Designing a minibinder for a replication-associated protein

The target is the replication-associated protein ORF2/G2P domain-containing protein from the Terrabacteria group.

Target sequence: MIELDSNYIVTRQTVKGYKFGNRLELGTNIGNKSPMKKLSKTEYVDENGNIHQYANVSDNRSNNIDSLRKTMKRLGRLIENNFCGDPNELWITLTYAENVTDSKRVYQDYKAFMKKLRRHYGRVEYISVLEPQKRGAWHIHALFKSESHDKFYIPSEHLEKLWGNGFVKVKKLKNSDNVAAYVTAYLTDLEVESDDKSSKKIEKGARLYLYPAGMNFYRASRGIKKPQEFTATKEEVFEFYNISNSVYSPDNFYAHDIELPNGTIMTYKREFYNLKGWLK

Starting binder sequence: DRLERMVSFLFSHFQSNDKEEFERAREFVRNKFERSGGNKEARDFLETLISFAEKGDYSGALRYVREYFKKR

The predicted pose of the binder on its target:
């Protein structure tokens, strides 16, 4: 009992919170001492004005992977906040018959495609993501939400005609699935041959190594809703979302000590909640 | 201090571009003021804050809140 209190954020503690879909993440609020401002690709400044180096800049693969993991987490929150497998939602894959490696052309082609699509199907909101292939070519994944139709269907033949650059796939999202996890796994994992060349295996996270450094690989249309991001006490958050402290505990949590620039030691805590079935 | 957190909470939900969540946040903040002994002055204060939020004017809202507390 007492040891659980040392690991959890106490109810009157001010937290930095994120709410997206049916999920709630709470973290210890560092206050005005964040965020850090980026000065260059190799340097940033914290809220106290101290200049820091990013990790070993000569190892771009390691630094790029850490940055990509953070970006994939943000993308996952964005997807989960907007896509839950409703009938007006589709997952589209667009490919090229050519080996197209220029991402600027890919975005131009996608923009032209979306203009044609909206002319035929009305208002469509999207999250689009570039998926790198082993040969350096790009595939586009797009999650569509129709604002004009309760059930959204696009015949594959019509979609292929509108795209005009290669094969397409159309897939319904299921409302029982973790859509964000499913989509992000496609973007991060890589199918490779085994050592004996007789089978294939999935290497988790291996596709991250195919992304160029510093690339903005996803976009969202203006109607995509952002996760709520706020500062409040845990008590205020629970009251707002009608969560009983006596019944509900976090699904996952961690804590560790950090040393602030002024030498003060504080315990940083983070809690993760799945609110499905609790929200009214 | 509590009031400034409520303003931040209100604006964060406005900035999410989720009108339903913003309406819930607005009603939550309104109920907090009414339960805390809400009189006409408190209601007028809250409606002014909501007006700033509907305009997207966070800086103006913070200035208004700080001036309100200085007069108290």
């Amino acid at each position: 009992m007492i040891e659980l209190d040392s690991n959890y954020i106490v109810t009157r503690q001010t937290v930095k919170g994120y709410k997206f879909g049916n999920r709630l993440e709470l973290g210890t609020n560092i206050g005005n001492k964040s965020p850090m401002k980026k000065l260059s690709k190799t340097e940033y400044v914290d809220e106290n004005g101290n200049i820091h180096q990013y990790a070993n800049v000569s190892d771009n693969r390691s630094n790029n992977i850490d940055s990509l993991r953070k970006t994939m987490k943000r993308l996952g929150r964005l997807i989960e906040n907007n896509f839950c497998g409703d009938p007006n939602e589709l997952w589209i894959t667009l490919t090229y018959a050519e080996n197209v490696t220029d991402s600027k052309r890919v975005y131009q082609d996608y923009k032209a495609f979306m203009k044609k699509l909206r002319r035929h199907y009305g208002r469509v909101e999207y999250i689009s993501v570039l998926e790198p292939q082993k040969r350096g070519a790009w595939h586009i994944h797009a999650l569509f939400k129709s604002e004009s139709h309760d059930k959204f269907y696009i015949p594959s033949e019509h979609l292929e005609k509108l795209w005009g650059n290669g094969f397409v796939k159309v897939k319904k999202l299921k409302n029982s699935d973790n859509v964000a996890a499913y989509v992000t796994a496609y973007l991060t994992d890589l199918e490779v041959e085994s050592d004996d060349k007789s089978s294939k295996k999935i290497e988790k996270g291996a596709r991250l190594y195919l992304y160029p450094a510093g690339m903005n690989f996803y976009r969202a249309s203006r109607g995509i809703k952002k996760p709520q991001e706020f500062t409040a006490t845990k008590e205020e958050v629970f009251e707002f979302y009608n969560i009983s402290n006596s019944v509900y505990s976090p699904d996952n949590f961690y804590a560790h000590d950090i040393e602030l620039p002024n030498g003060t030691i504080m315990t940083y805590k983070r809690e993760f909640y799945n609110l499905k079935g609790w929200l009214k | 201090d509590r009031l400034e957190r409520m303003v931040s909470f209100l604006f964060s939900h406005f900035q999410s571009n989720d009108k339903e969540e913003f309406e819930r946040a607005r009603e939550f903040v309104r109920n907090k003021f009414e339960r805390s002994g809400g009189n006409k002055e408190a209601r007028d204060f809250l409606e002014t804050l909501i007006s700033f939020a509907e305009k997207g004017d966070y800086s103006g809202a913070l200035r208004y809140v700080r001036e309100y507390f200085k007069k108290r």

All structures and shifts in binding described here are computed by a model that scores predicted interfaces, and none is measured.

Trial 1. Problem: The parent, meaning the best design so far, is initially the starting binder. How does it respond to Phe9His/Ser16Pro, in helix 1 and the following loop? Solution: The variant is inferior by the score and is dropped. Position 9 becomes more polar and the loop stiffer, but neither design can be placed reliably on the target, so contacts offer no explanation.

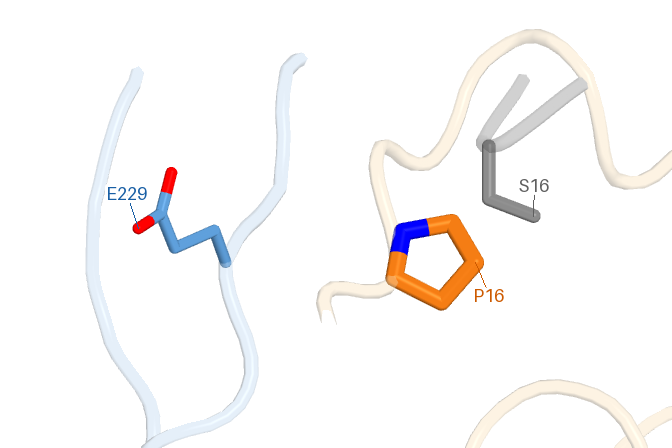
Ser16Pro is shown with the old binder laid onto the new pose, the old side chain in gray, the new one in orange and target Glu229 in blue. In every panel, a dashed line is a polar contact in that particular model; a bond that most other predictions lack is treated as absent in the text.

Trial 2. Problem: What does Glu21Ile do in the binder's helix 2? Solution: Predicted binding is weaker, so Glu21 stays. A branched hydrophobic side chain replaces an acid, but the binding mode remains uncertain and there are no dependable contacts to compare.

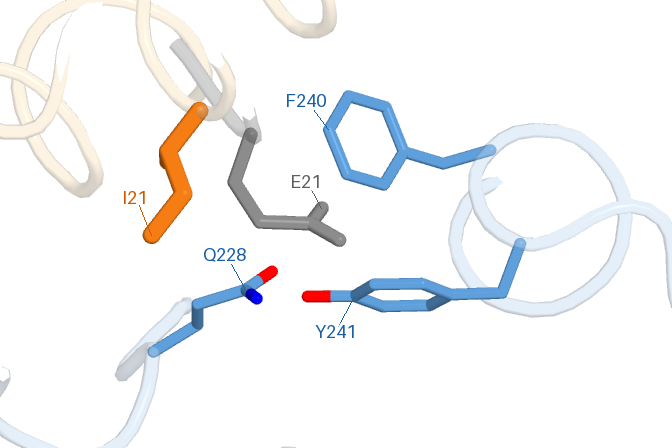
Glu21Ile is shown with target Gln228, Phe240 and Tyr241.

Trial 3. Problem: How does Phe9Leu/Ser12Ala, with both changes in helix 1, compare with the parent? Solution: It is predicted to bind more tightly and becomes the parent. The binder now adopts a defined position, with Leu9 against target Phe230 and Ala12 against the target's strand residues Gln228, Glu229 and Phe230. Compact nonpolar side chains may let the helix lie close to this strand, though neither change can be credited alone.

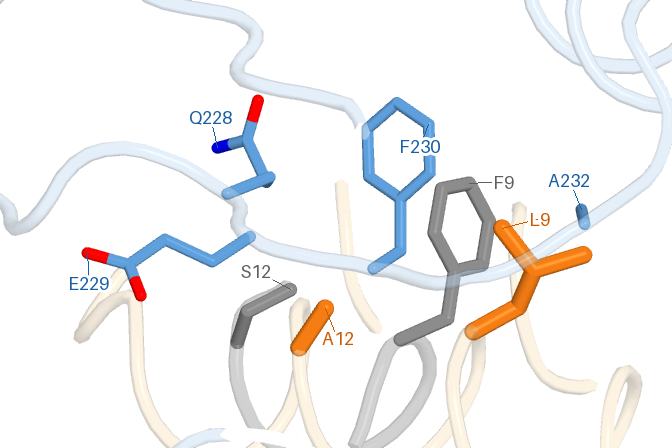
Phe9Leu/Ser12Ala is shown with target Gln228, Glu229, Phe230 and Ala232, the old binder laid onto the new pose.

Trial 4. Problem: What follows from Arg24Ser in helix 2? Solution: The design is far inferior by the score and is discarded. In the parent, Arg24 only grazes target Phe240, yet with serine the binder has no reliable placement. So light a contact does not explain so large a loss.

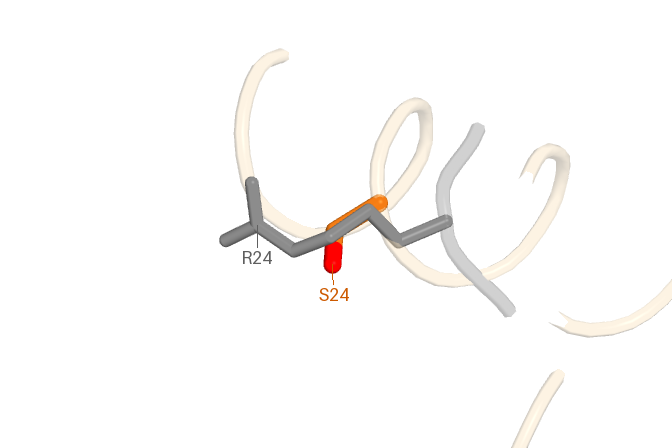
Arg24Ser is shown with no target residue near enough to be drawn.

Trial 5. Problem: How does His13Ala/Ser16Pro, in helix 1 and the loop, affect the design? Solution: It is predicted to bind more weakly, and the parent stands. Binder His13 lies against target Gln228 and Phe240 and hydrogen-bonds to Tyr241, while binder Ser16 touches Gln228 and shares a backbone hydrogen bond with target Lys226. The variant's placement is uncertain. Alanine removes the polar ring, and proline restricts the backbone and lacks an amide hydrogen, so either could be responsible.

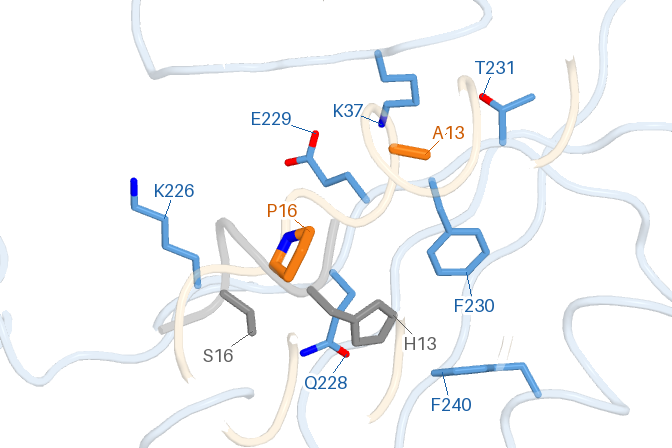
His13Ala/Ser16Pro is laid onto the parent's pose, with target residues including Lys226, Gln228, Phe230 and Phe240.

Trial 6. Problem: What is the effect of Asp18Pro in the loop? Solution: Predicted binding is much weaker, and the change is rejected. Binder Asp18 rests against target Lys225 and forms a salt bridge with it, whereas the variant has no settled binding mode. Losing the charge pair is a plausible cause, and proline may also distort the loop.

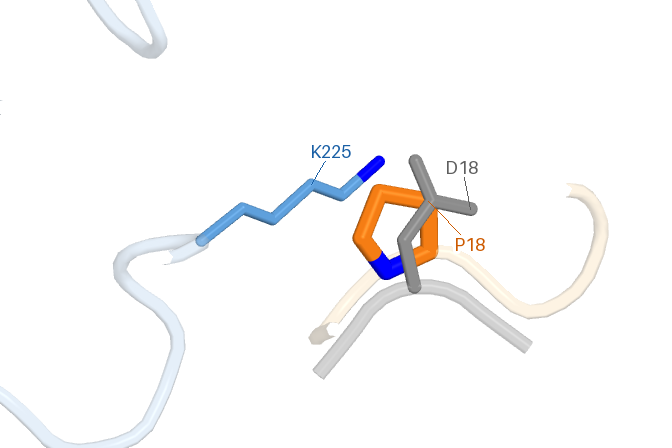
Asp18Pro is laid onto the parent's pose beside target Lys225.

Trial 7. Problem: How does the neighboring loop change Asn17Trp fare? Solution: By the score it is inferior, so Asn17 remains. The asparagine hydrogen-bonds to the backbone of target Arg222, and with tryptophan the model cannot place the binder reliably. A bulky ring probably fits poorly where the two proteins' loops meet.

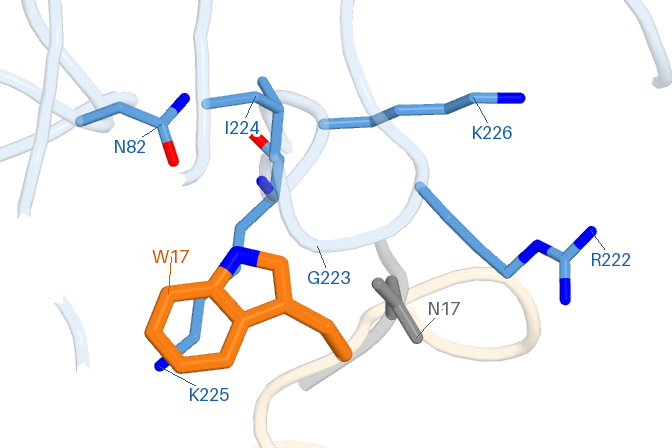
Asn17Trp is laid onto the parent's pose, with target Asn82 and Arg222 through Lys226.

Trial 8. Problem: What happens with Phe28Ala in helix 2? Solution: The variant is predicted to bind far more weakly and is set aside. The binder's ring lies against Glu239 and Phe240 on a target helix, and without it the complex is poorly defined. A methyl group is probably too small to cover the same surface.

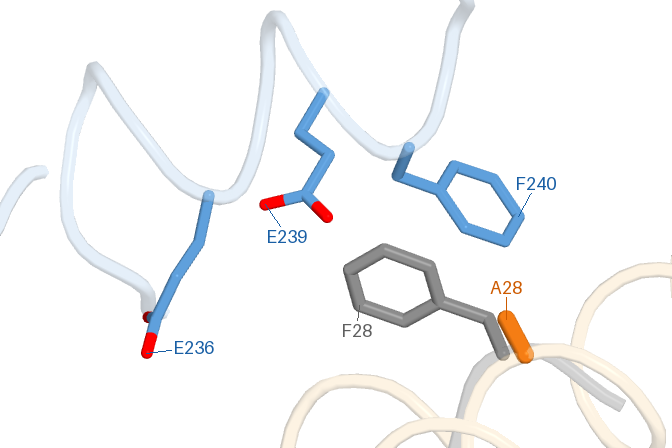
Phe28Ala is laid onto the parent's pose, with target Glu236, Glu239 and Phe240.

Trial 9. Problem: Where does Ser8Arg/His13Leu, in helix 1, stand against the parent? Solution: It is far inferior by the score and is not kept. In the parent, Ser8 hydrogen-bonds to the backbone of target Thr231, and His13 bonds to target Tyr241 while touching Gln228 and Phe240. The variant has no dependable placement. Arginine may crowd the strand, and leucine's side chain cannot hydrogen-bond, but the trial does not separate these effects.

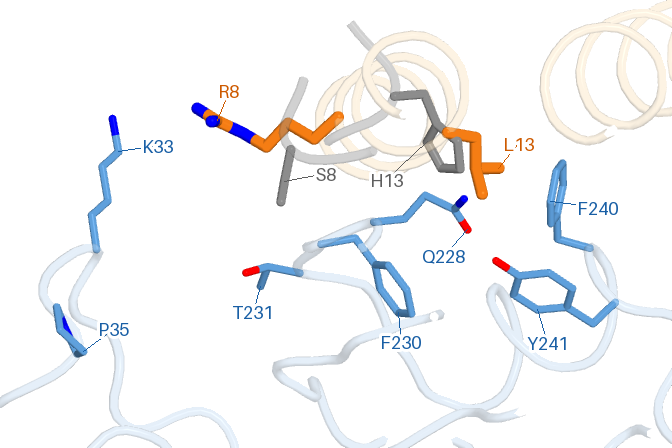
Ser8Arg/His13Leu is shown with target residues including Gln228, Thr231, Phe240 and Tyr241.

Trial 10. Problem: What does Asn17Ser do in the loop? Solution: The two designs are about level by the score, and the parent is retained. Ser17 hydrogen-bonds to target Lys225 instead of the Arg222 backbone, while binder Ser16 loses its contacts with target Lys226 and Gln228. Taken with the tryptophan result, this suggests that position 17 suits small polar residues, with some freedom in their partners.

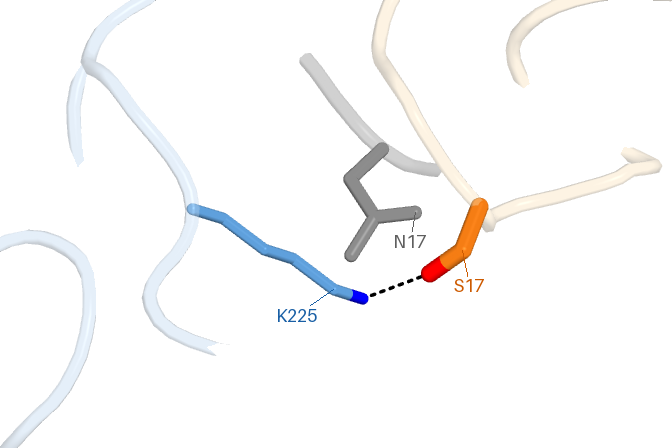
Asn17Ser is shown with target Lys225, the old binder laid onto the new pose.

Trial 11. Problem: How does the charge reversal Glu21Arg, in helix 2, turn out? Solution: Binding is predicted to be weaker, so the parent stays. Glu21 only brushes target Phe240, and arginine leaves the binder's position in doubt. Since isoleucine also lost on the starting design, simply removing the negative charge seems insufficient.

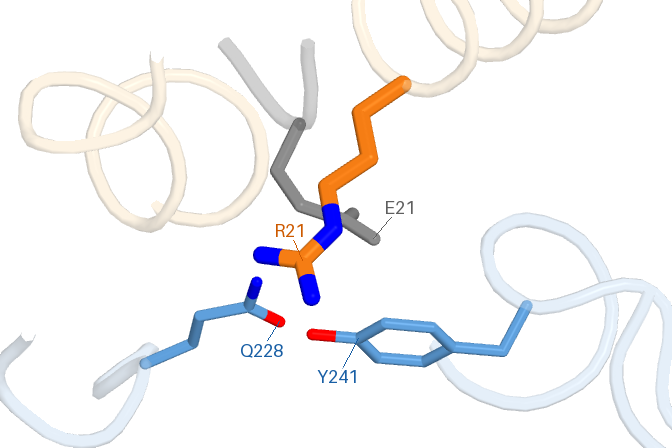
Glu21Arg is shown with target Gln228 and Tyr241.

Trial 12. Problem: How does Glu21Ala, at the same position, turn out? Solution: This design is predicted to bind far more tightly and becomes the parent. In place of glutamate's faint contact with target Phe240, Ala21 sits against target Gln228. Binder Leu9, His13 and Arg24 gain contacts with target Phe240, Phe230 and Tyr241, respectively, although binder Ala25 loses its contact with Phe240. Given the isoleucine and arginine results, small size probably matters most, letting neighboring side chains settle onto the target's aromatic rings.

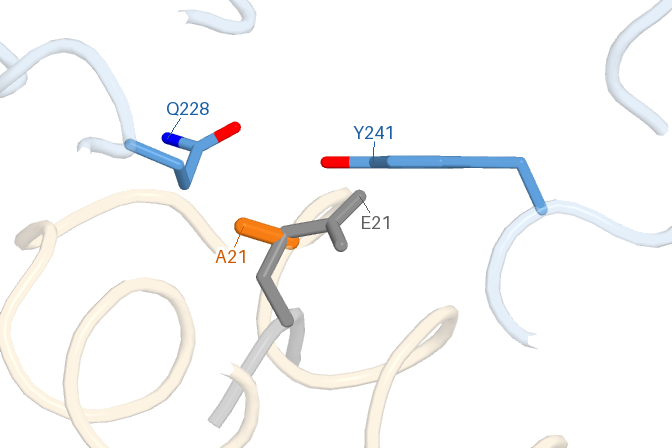
Glu21Ala is shown with target Gln228 and Tyr241.

Trial 13. Problem: What comes of Leu9Lys in helix 1? Solution: The variant is far inferior by the score, and Leu9 is kept. The leucine nestles among target Phe230, Ala232 and Phe240, whereas lysine yields no reliable complex. The likely reason is the cost of burying a charge in this nonpolar patch.

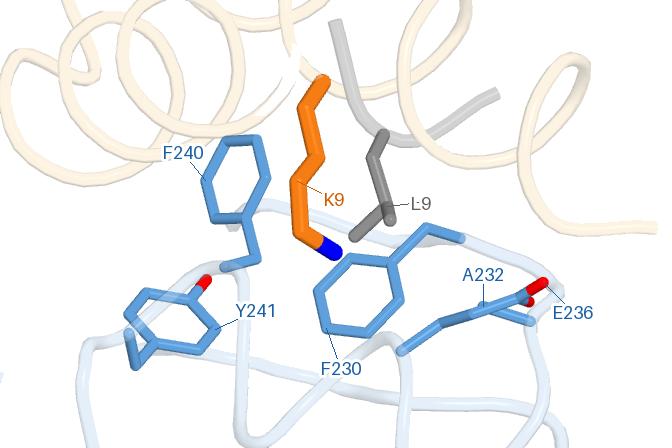
Leu9Lys is laid onto the parent's pose, with target Phe230, Ala232, Glu236, Phe240 and Tyr241.

Trial 14. Problem: How does Leu10Ser/Lys32Thr, with one change in each of helices 1 and 2, compare? Solution: It is predicted to bind more weakly and is dropped. Leu10's glancing contact with target Phe240 and Lys32's salt bridge with target Glu239 disappear, and neither replacement touches the target consistently. Binder Ala21 also parts from target Gln228, and binder Phe28 from Glu239. The missing charge pair, poorer hydrophobic support within the binder, or both could account for the loss.

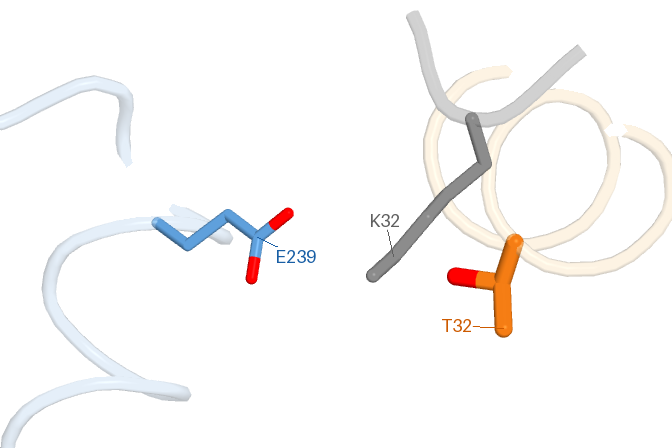
Lys32Thr is shown with target Glu239.

Trial 15. Problem: What is the effect of Asp18Lys in the loop? Solution: Much weaker binding is predicted, so the parent stands. In this parent Asp18 touches target Lys225, though without the earlier salt bridge, and the variant has no clear binding mode. Two nearby lysines may repel each other. Together with the proline result, this suggests that a short acidic residue suits the site.

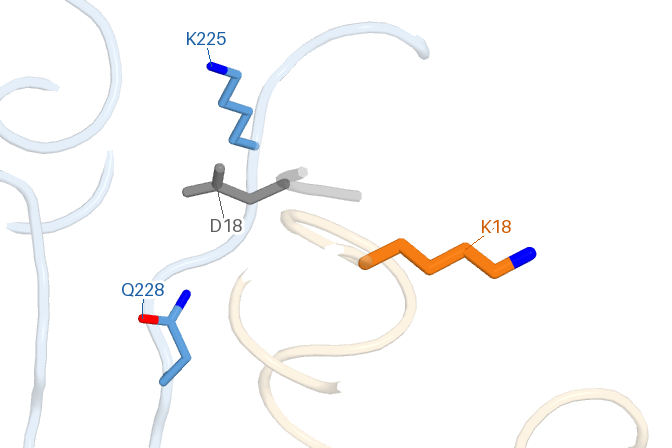
Asp18Lys is laid onto the parent's pose, with target Lys225 and Gln228.

Trial 16. Problem: What does Asp18Lys/Arg24Ser, spanning the loop and helix 2, produce? Solution: The combination is far inferior by the score and is rejected. In the parent, Asp18 meets target Lys225, while Arg24 now lies along target Phe240 and Tyr241 and hydrogen-bonds to the Phe240 backbone. The variant cannot be placed with confidence. Each change was very costly alone, Arg24Ser on an earlier parent, and neither appears to compensate for the other.

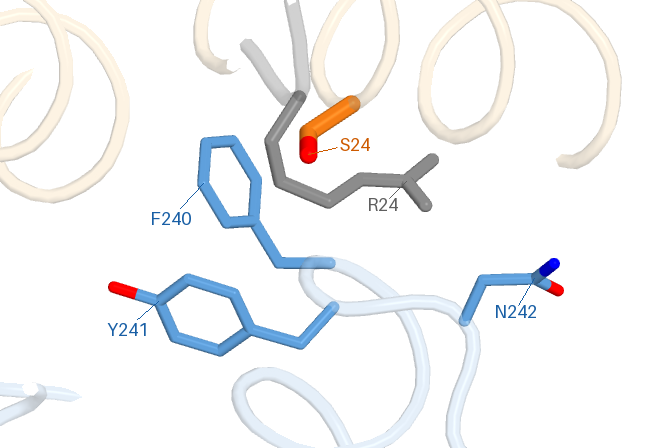
Arg24Ser is shown with target Phe240, Tyr241 and Asn242.

Trial 17. Problem: What follows from Arg35Lys in helix 2? Solution: The variant is superior by the score and becomes the parent. Arg35 forms a salt bridge with target Glu239, whereas Lys35 keeps the positive charge but makes no lasting target contact. Binder Lys32 still pairs with Glu239, so the second bridge may be dispensable, but the contacts do not explain the gain.

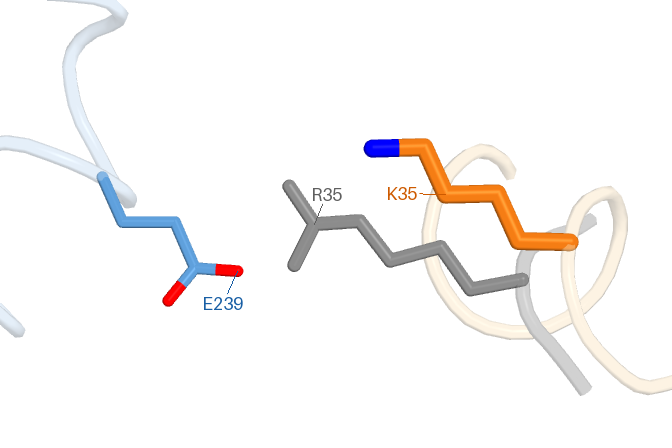
Arg35Lys is shown with target Glu239.

The best design overall carries Phe9Leu/Ser12Ala/Glu21Ala/Arg35Lys. It has a confidently modelled interface and is predicted to bind far more tightly than the starting binder.

Final binder sequence: DRLERMVSLLFAHFQSNDKEAFERAREFVRNKFEKSGGNKEARDFLETLISFAEKGDYSGALRYVREYFKKR

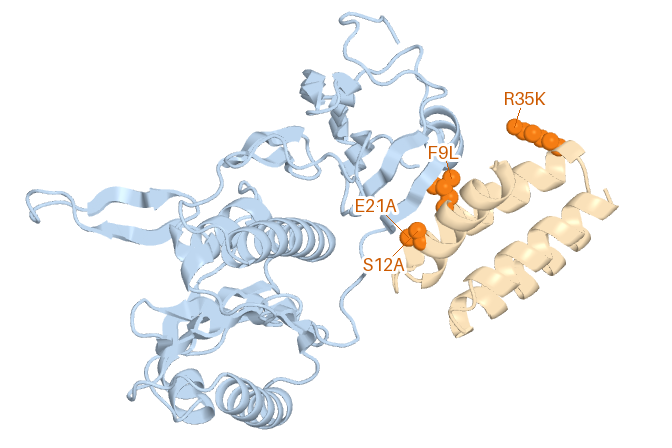
The whole final complex is shown with the target in pale blue, the binder in pale orange and the side chains that differ from the start as orange spheres.

The predictions favor a binder that fits closely over the target's Gln228, Phe230, Phe240 and Tyr241. On the binder, this means an aliphatic leucine at 9, a large aromatic ring at 28, a long arginine at 24 and small alanines at 12 and 21. Binder His13 adds both ring contacts and a hydrogen bond, although it and Ala12 are tested only in paired changes.

Around this center, the modelled interface is polar. In the binder's loop, the predictions favor asparagine or serine at 17 and an aspartate at 18 beside target Lys225, while Ser16 bonds to the target's backbone in the best design. On the binder's helices, Ser8 bonds to the backbone of target Thr231, and Arg5 and Lys32 form salt bridges with target Glu236 and Glu239, respectively. No trial isolates binder positions 5, 8, 16 or 32, so their importance is less certain. At 35, lysine is preferred to arginine despite giving up a salt bridge.

The predictions argue against a positive charge at binder positions 9 or 18, bulky residues at 17 or 21, short side chains at 24 or 28, and proline at 18 and possibly 16.